# Mutating a helical minibinder against Desulfobacter bacteriohemerythrin

A phenylalanine flanked by leucines and tyrosines marks the helical site studied here on bacteriohemerythrin from Desulfobacter, with charged residues around its rim. The binder is a 93-residue miniprotein. All complexes are models, and every binding outcome is predicted from them rather than measured.

Target sequence: MIKRIQWQTKYKIGIKEVDLQHEYFALLINRLGSELFLTNSIHYKHRLMEELSLYASFHFISEENMMMKANFPDYKGHARLHRKLLSRLNDQINYFCSEKVTEESIINFLVSWFFEHTLEHDKAFSLFLNEK

Starting binder: MSAEELVREIRRYLRKMLDASPEERRRYLRKILRIFRRNPEELFDYIYDSDDIDDALRYVLAFANFLAQQNEGDVPSAELIAKIFRDLFVRRR

Binder helix 4 lies across target F58 and L54. Helix 3 reaches target N65 and K69, and helix 5 meets target Y24, R31 and E51. Each candidate is built on and compared with the current lead, initially the starting binder.

## 1. L67A/L88E

Binder L67, in helix 4, rests on target L54, while L88 in helix 5 grazes target L20. The L67A/L88E variant shows much poorer predicted binding, with no reliable docking geometry. Either shrinking one leucine or charging the other could disrupt nonpolar packing.

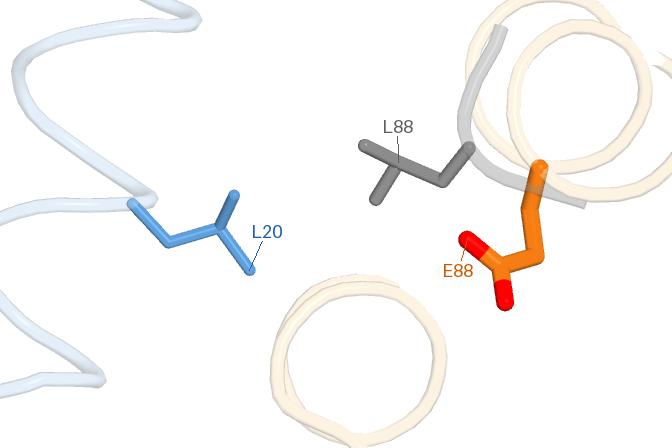
Binder L88E near target L20, overlaid on the earlier pose, with the old side chain gray, the new one orange and target residues blue. Here and below, any dashes link polar atoms that lie close in one sampled model; the discussion ignores those that don't recur across predictions.

## 2. Y48L/K83S

Binder Y48, in helix 3, lies against target N65, and K83 in helix 5 forms a salt bridge with target E51. Y48L/K83S may render the binder far less potent than the current lead, according to the prediction. No dependable complex emerges. Losing the aromatic ring, the charge pair or both could be responsible.

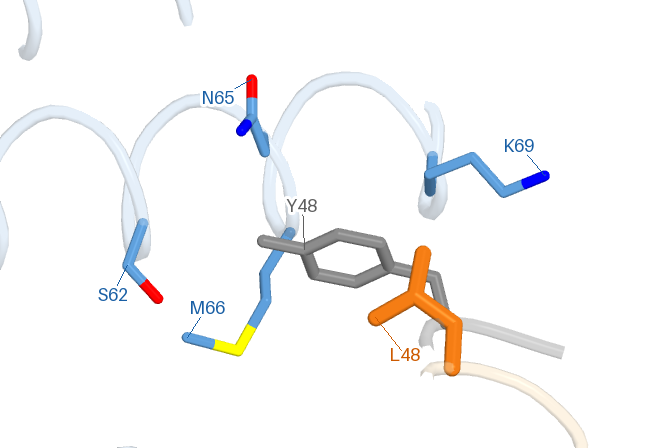
Binder Y48L, overlaid on the earlier pose, with target S62, N65, M66 and K69.

## 3. D49Y/P76N

Binder D49, in helix 3, pairs with target K69, and P76 in helix 5 brushes target R47 and E50. With D49Y/P76N, predicted binding goes down, and the binder's placement becomes uncertain. Tyrosine cannot keep the salt bridge, and removing proline may loosen the start of helix 5.

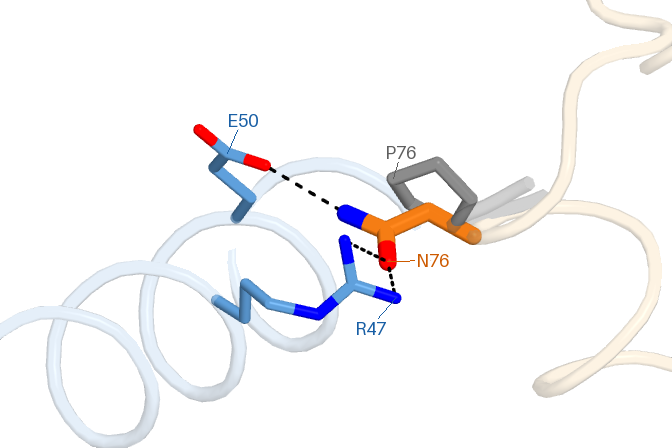
Binder P76N with target R47 and E50.

## 4. S77Q/D87E

Both positions lie in binder helix 5. S77 skims target L54, while D87 packs against and hydrogen-bonds to target Y24 and forms a salt bridge with target R31. The predicted affinity conferred by S77Q/D87E trails that of the current lead by a wide margin, and no binding mode is established. Charge is conserved, so added side-chain length at either position is a possible cause.

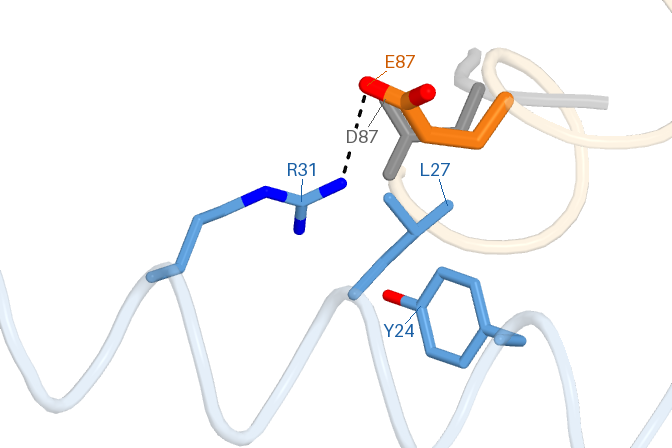
Binder D87E with target Y24, L27 and R31.

## 5. V75K

Binder V75, at the start of helix 5, makes only marginal contact with target R47. The V75K variant shows better predicted binding and becomes the current lead. The lysine packs against R47, and neighboring binder P76 settles onto target E50. This added packing may outweigh the repulsion between the two positive charges.

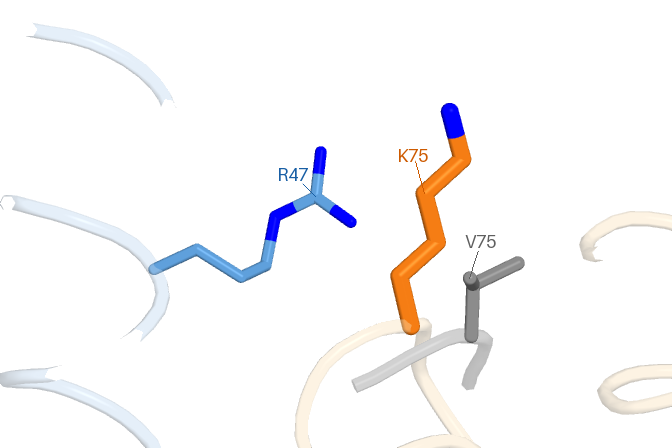
Binder V75K with target R47.

## 6. K83R

Binder K83 supplies the salt bridge to target E51. In the model, K83R renders the binder less potent than the current lead. Arginine keeps the bridge but also presses against the like-charged target R31. Binder L88 gains contact with target L20 and Y24, while binder P76 and L80 lose target E50 and Y55, respectively. Repulsion and shifted packing probably cancel any benefit of the larger cation.

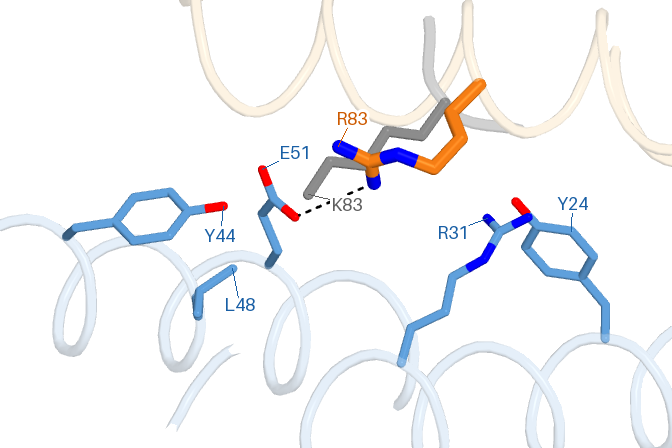
Binder K83R with target Y24, R31, Y44, L48 and E51.

## 7. S77A

Binder S77 sits at the fringe of target L54. If S77A is made, computed binding goes down. Alanine touches L54 just as lightly, binder R58 gains a salt bridge to target E17, and binder D87 gains contact with target L27. These contacts do not explain the decline.

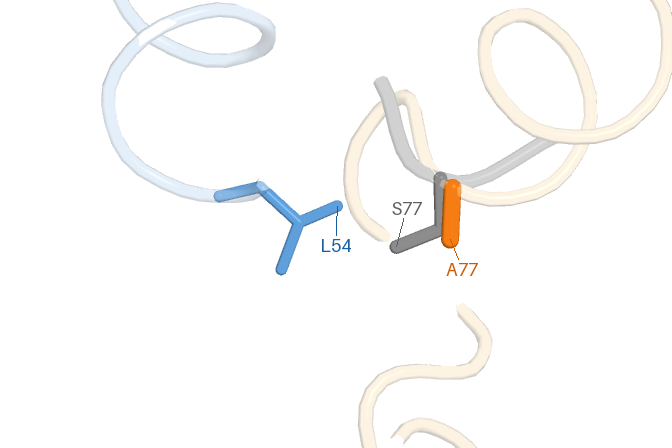
Binder S77A with target L54.

## 8. R15E/D87R

Binder R15, in helix 1, has no persistent target contact, whereas D87 engages target Y24 and R31. The affinity predicted for R15E/D87R falls far below that of the current lead, and the docking is unresolved. An arginine facing R31 would replace attraction with repulsion, although R15E could also disturb the binder's own fold.

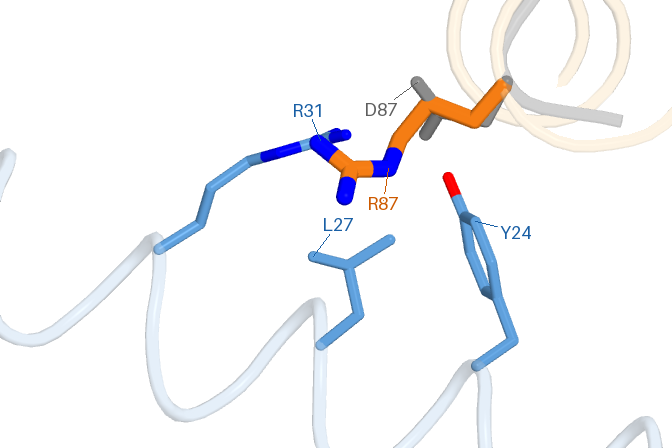
Binder D87R, overlaid on the earlier pose, with target Y24, L27 and R31.

## 9. L80W

Binder L80, in helix 5, nestles against target E51, L54 and Y55. The L80W variant shows much poorer modeled binding. Tryptophan keeps E51 and L54 but loses Y55. Binder F63 and P76 lose target L54 and E50, respectively, and binder K83 approaches the like-charged target R31. New salt bridges from binder R58 and R92 to target E17 and E23 do not compensate. The indole seems too bulky for this space.

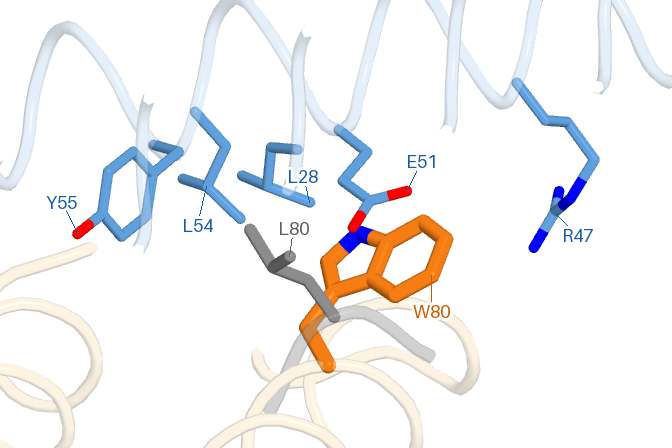
Binder L80W with target L28, R47, E51, L54 and Y55.

## 10. L67E

Binder L67 helps cover target L54. L67E is expected to leave the binder far less potent than the current lead, and the model finds no convincing arrangement. A carboxylate is costly to bury against leucine. Together with candidate 1, this suggests a need for a sizable nonpolar side chain.

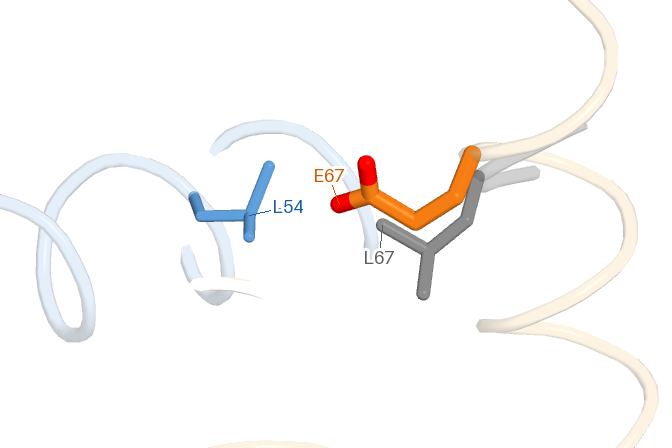
Binder L67E, overlaid on the earlier pose, with target L54.

## 11. D49F

Binder D49 is the acidic partner of target K69. When D49F is made, predicted binding drops sharply and the complex is poorly defined. Like tyrosine in candidate 3, phenylalanine removes the charge, which suggests that this salt bridge helps anchor helix 3.

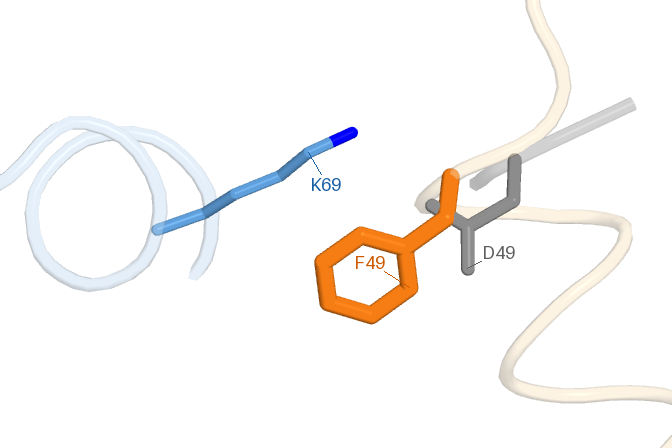
Binder D49F with target K69.

## 12. E79S

Binder E79, in helix 5, lies just within reach of target E51. The predicted affinity conferred by E79S exceeds that of the current lead, and the mutation joins V75K. Serine hydrogen-bonds to E51. The gain probably comes from replacing a repelling carboxylate with a small neutral donor.

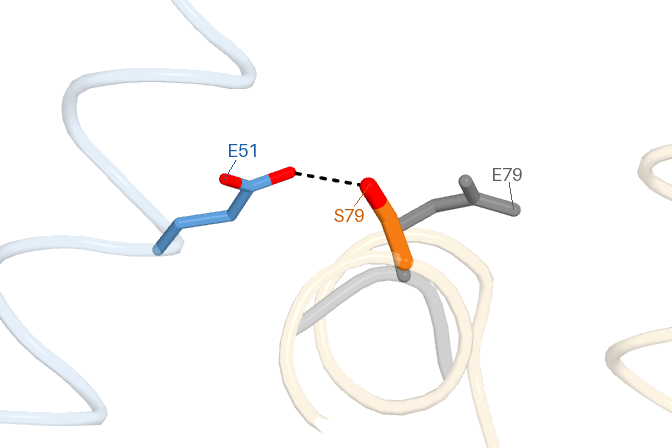
Binder E79S with target E51.

## 13. Y59L/E72R

Binder Y59, in helix 4, contacts target L20, Q21, Y24, Y55 and F58 and hydrogen-bonds to Y55. Binder E72, in a loop, has no lasting target contact. The Y59L/E72R variant shows much better predicted binding, and both mutations are carried forward.

Leucine keeps L20, Q21 and F58 but gives up both target tyrosines, while binder R72 only grazes target L54. A smaller side chain may seat helix 4 more comfortably, or the loop's charge reversal may suit the nearby acidic surface. Neither mutation is tested alone.

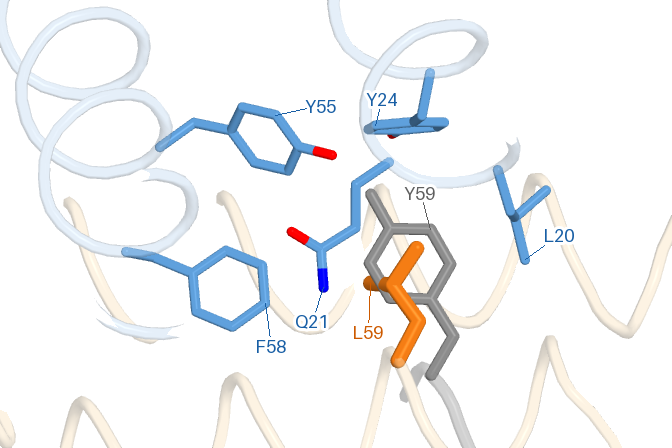
Binder Y59L with target L20, Q21, Y24, Y55 and F58.

## 14. D55W/D87Q

Binder D55, in helix 4, lies against target K16, and D87 still engages target Y24 and R31. D55W/D87Q is predicted to render the binder far less potent than the current lead, with no trustworthy orientation. Each mutation removes an acid beside a target cation, so either could account for the loss.

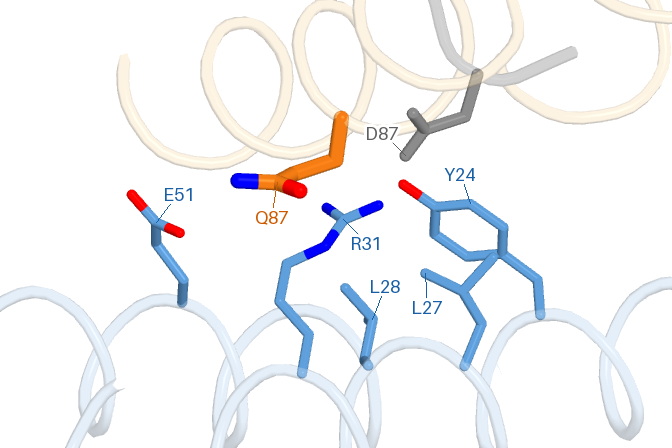
Binder D87Q, overlaid on the earlier pose, with target Y24, L27, L28, R31 and E51.

## 15. D45N/R72Q

Binder D45, in helix 3, and R72 make glancing contacts with target K69 and L54, respectively. With D45N/R72Q, predicted binding stays roughly put, and the current lead is retained. Neither new residue holds a target contact. Binder L80 gains target L28 and binder I84 gains a backbone hydrogen bond with target Y24, while binder F44 and Y48 lose target N65 and M66, respectively. Arginine at position 72 appears dispensable, which points indirectly to Y59L in candidate 13.

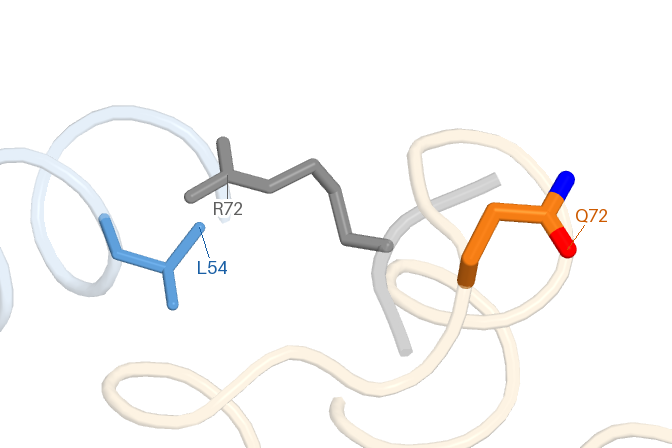
Binder R72Q with target L54.

## 16. D55E

Binder D55 sits against target K16. The computed affinity conferred by D55E lags far behind that of the current lead, and no well-defined complex results. The charge is unchanged, so the position may tolerate only a short side chain, consistent with the tryptophan in candidate 14.

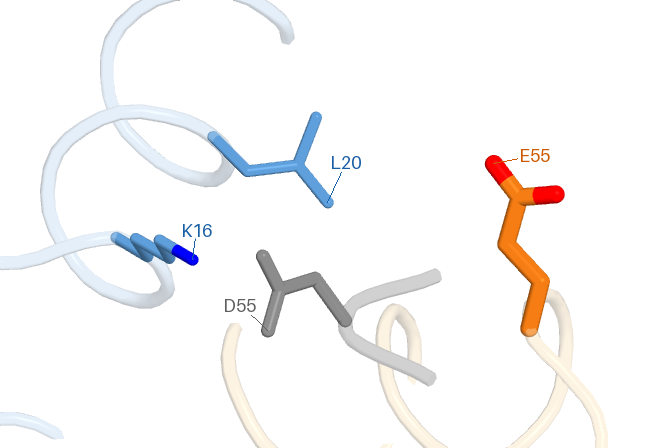
Binder D55E, overlaid on the earlier pose, with target K16 and L20.

## Final design and target preferences

The best design is candidate 13, carrying Y59L/E72R/V75K/E79S. It is predicted to bind far better than the starting binder, through a confidently modeled interface.

Final binder: MSAEELVREIRRYLRKMLDASPEERRRYLRKILRIFRRNPEELFDYIYDSDDIDDALRLVLAFANFLAQQNRGDKPSASLIAKIFRDLFVRRR

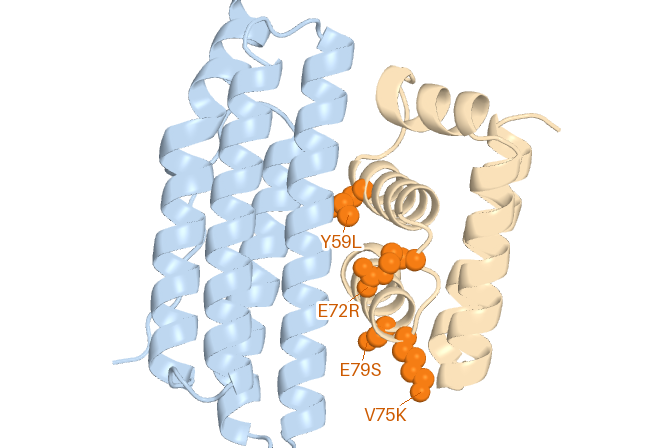
The final complex, with the target pale blue, the binder pale orange and side chains that differ from the start as orange spheres.

The predictions favor a closely fitted nonpolar center. Binder L59, A62, F63 and F66 cover target F58, and binder F63, F66, L67 and L80 surround target L54. Binder I84 meets target Y24 and Y55, while aromatic binder F44 and Y48 lie over target N65. Leucine suffices at binder position 59, despite making fewer contacts than tyrosine.

At the rim, the predictions favor aspartates at binder positions 49 and 55, facing target K69 and K16. Target E51 is well served by binder K83 and S79. Lysine is preferred over valine at binder position 75, and serine over alanine at 77. Binder D87, facing target Y24 and R31, is probably worth keeping, although it is only ever changed alongside another residue.

The models disfavor a charge at binder position 67, a bulky ring at 80, an aromatic residue at 49 and an acid at 79. Even the charge-preserving D55E and K83R lower predicted binding, so side-chain size appears to matter here along with charge.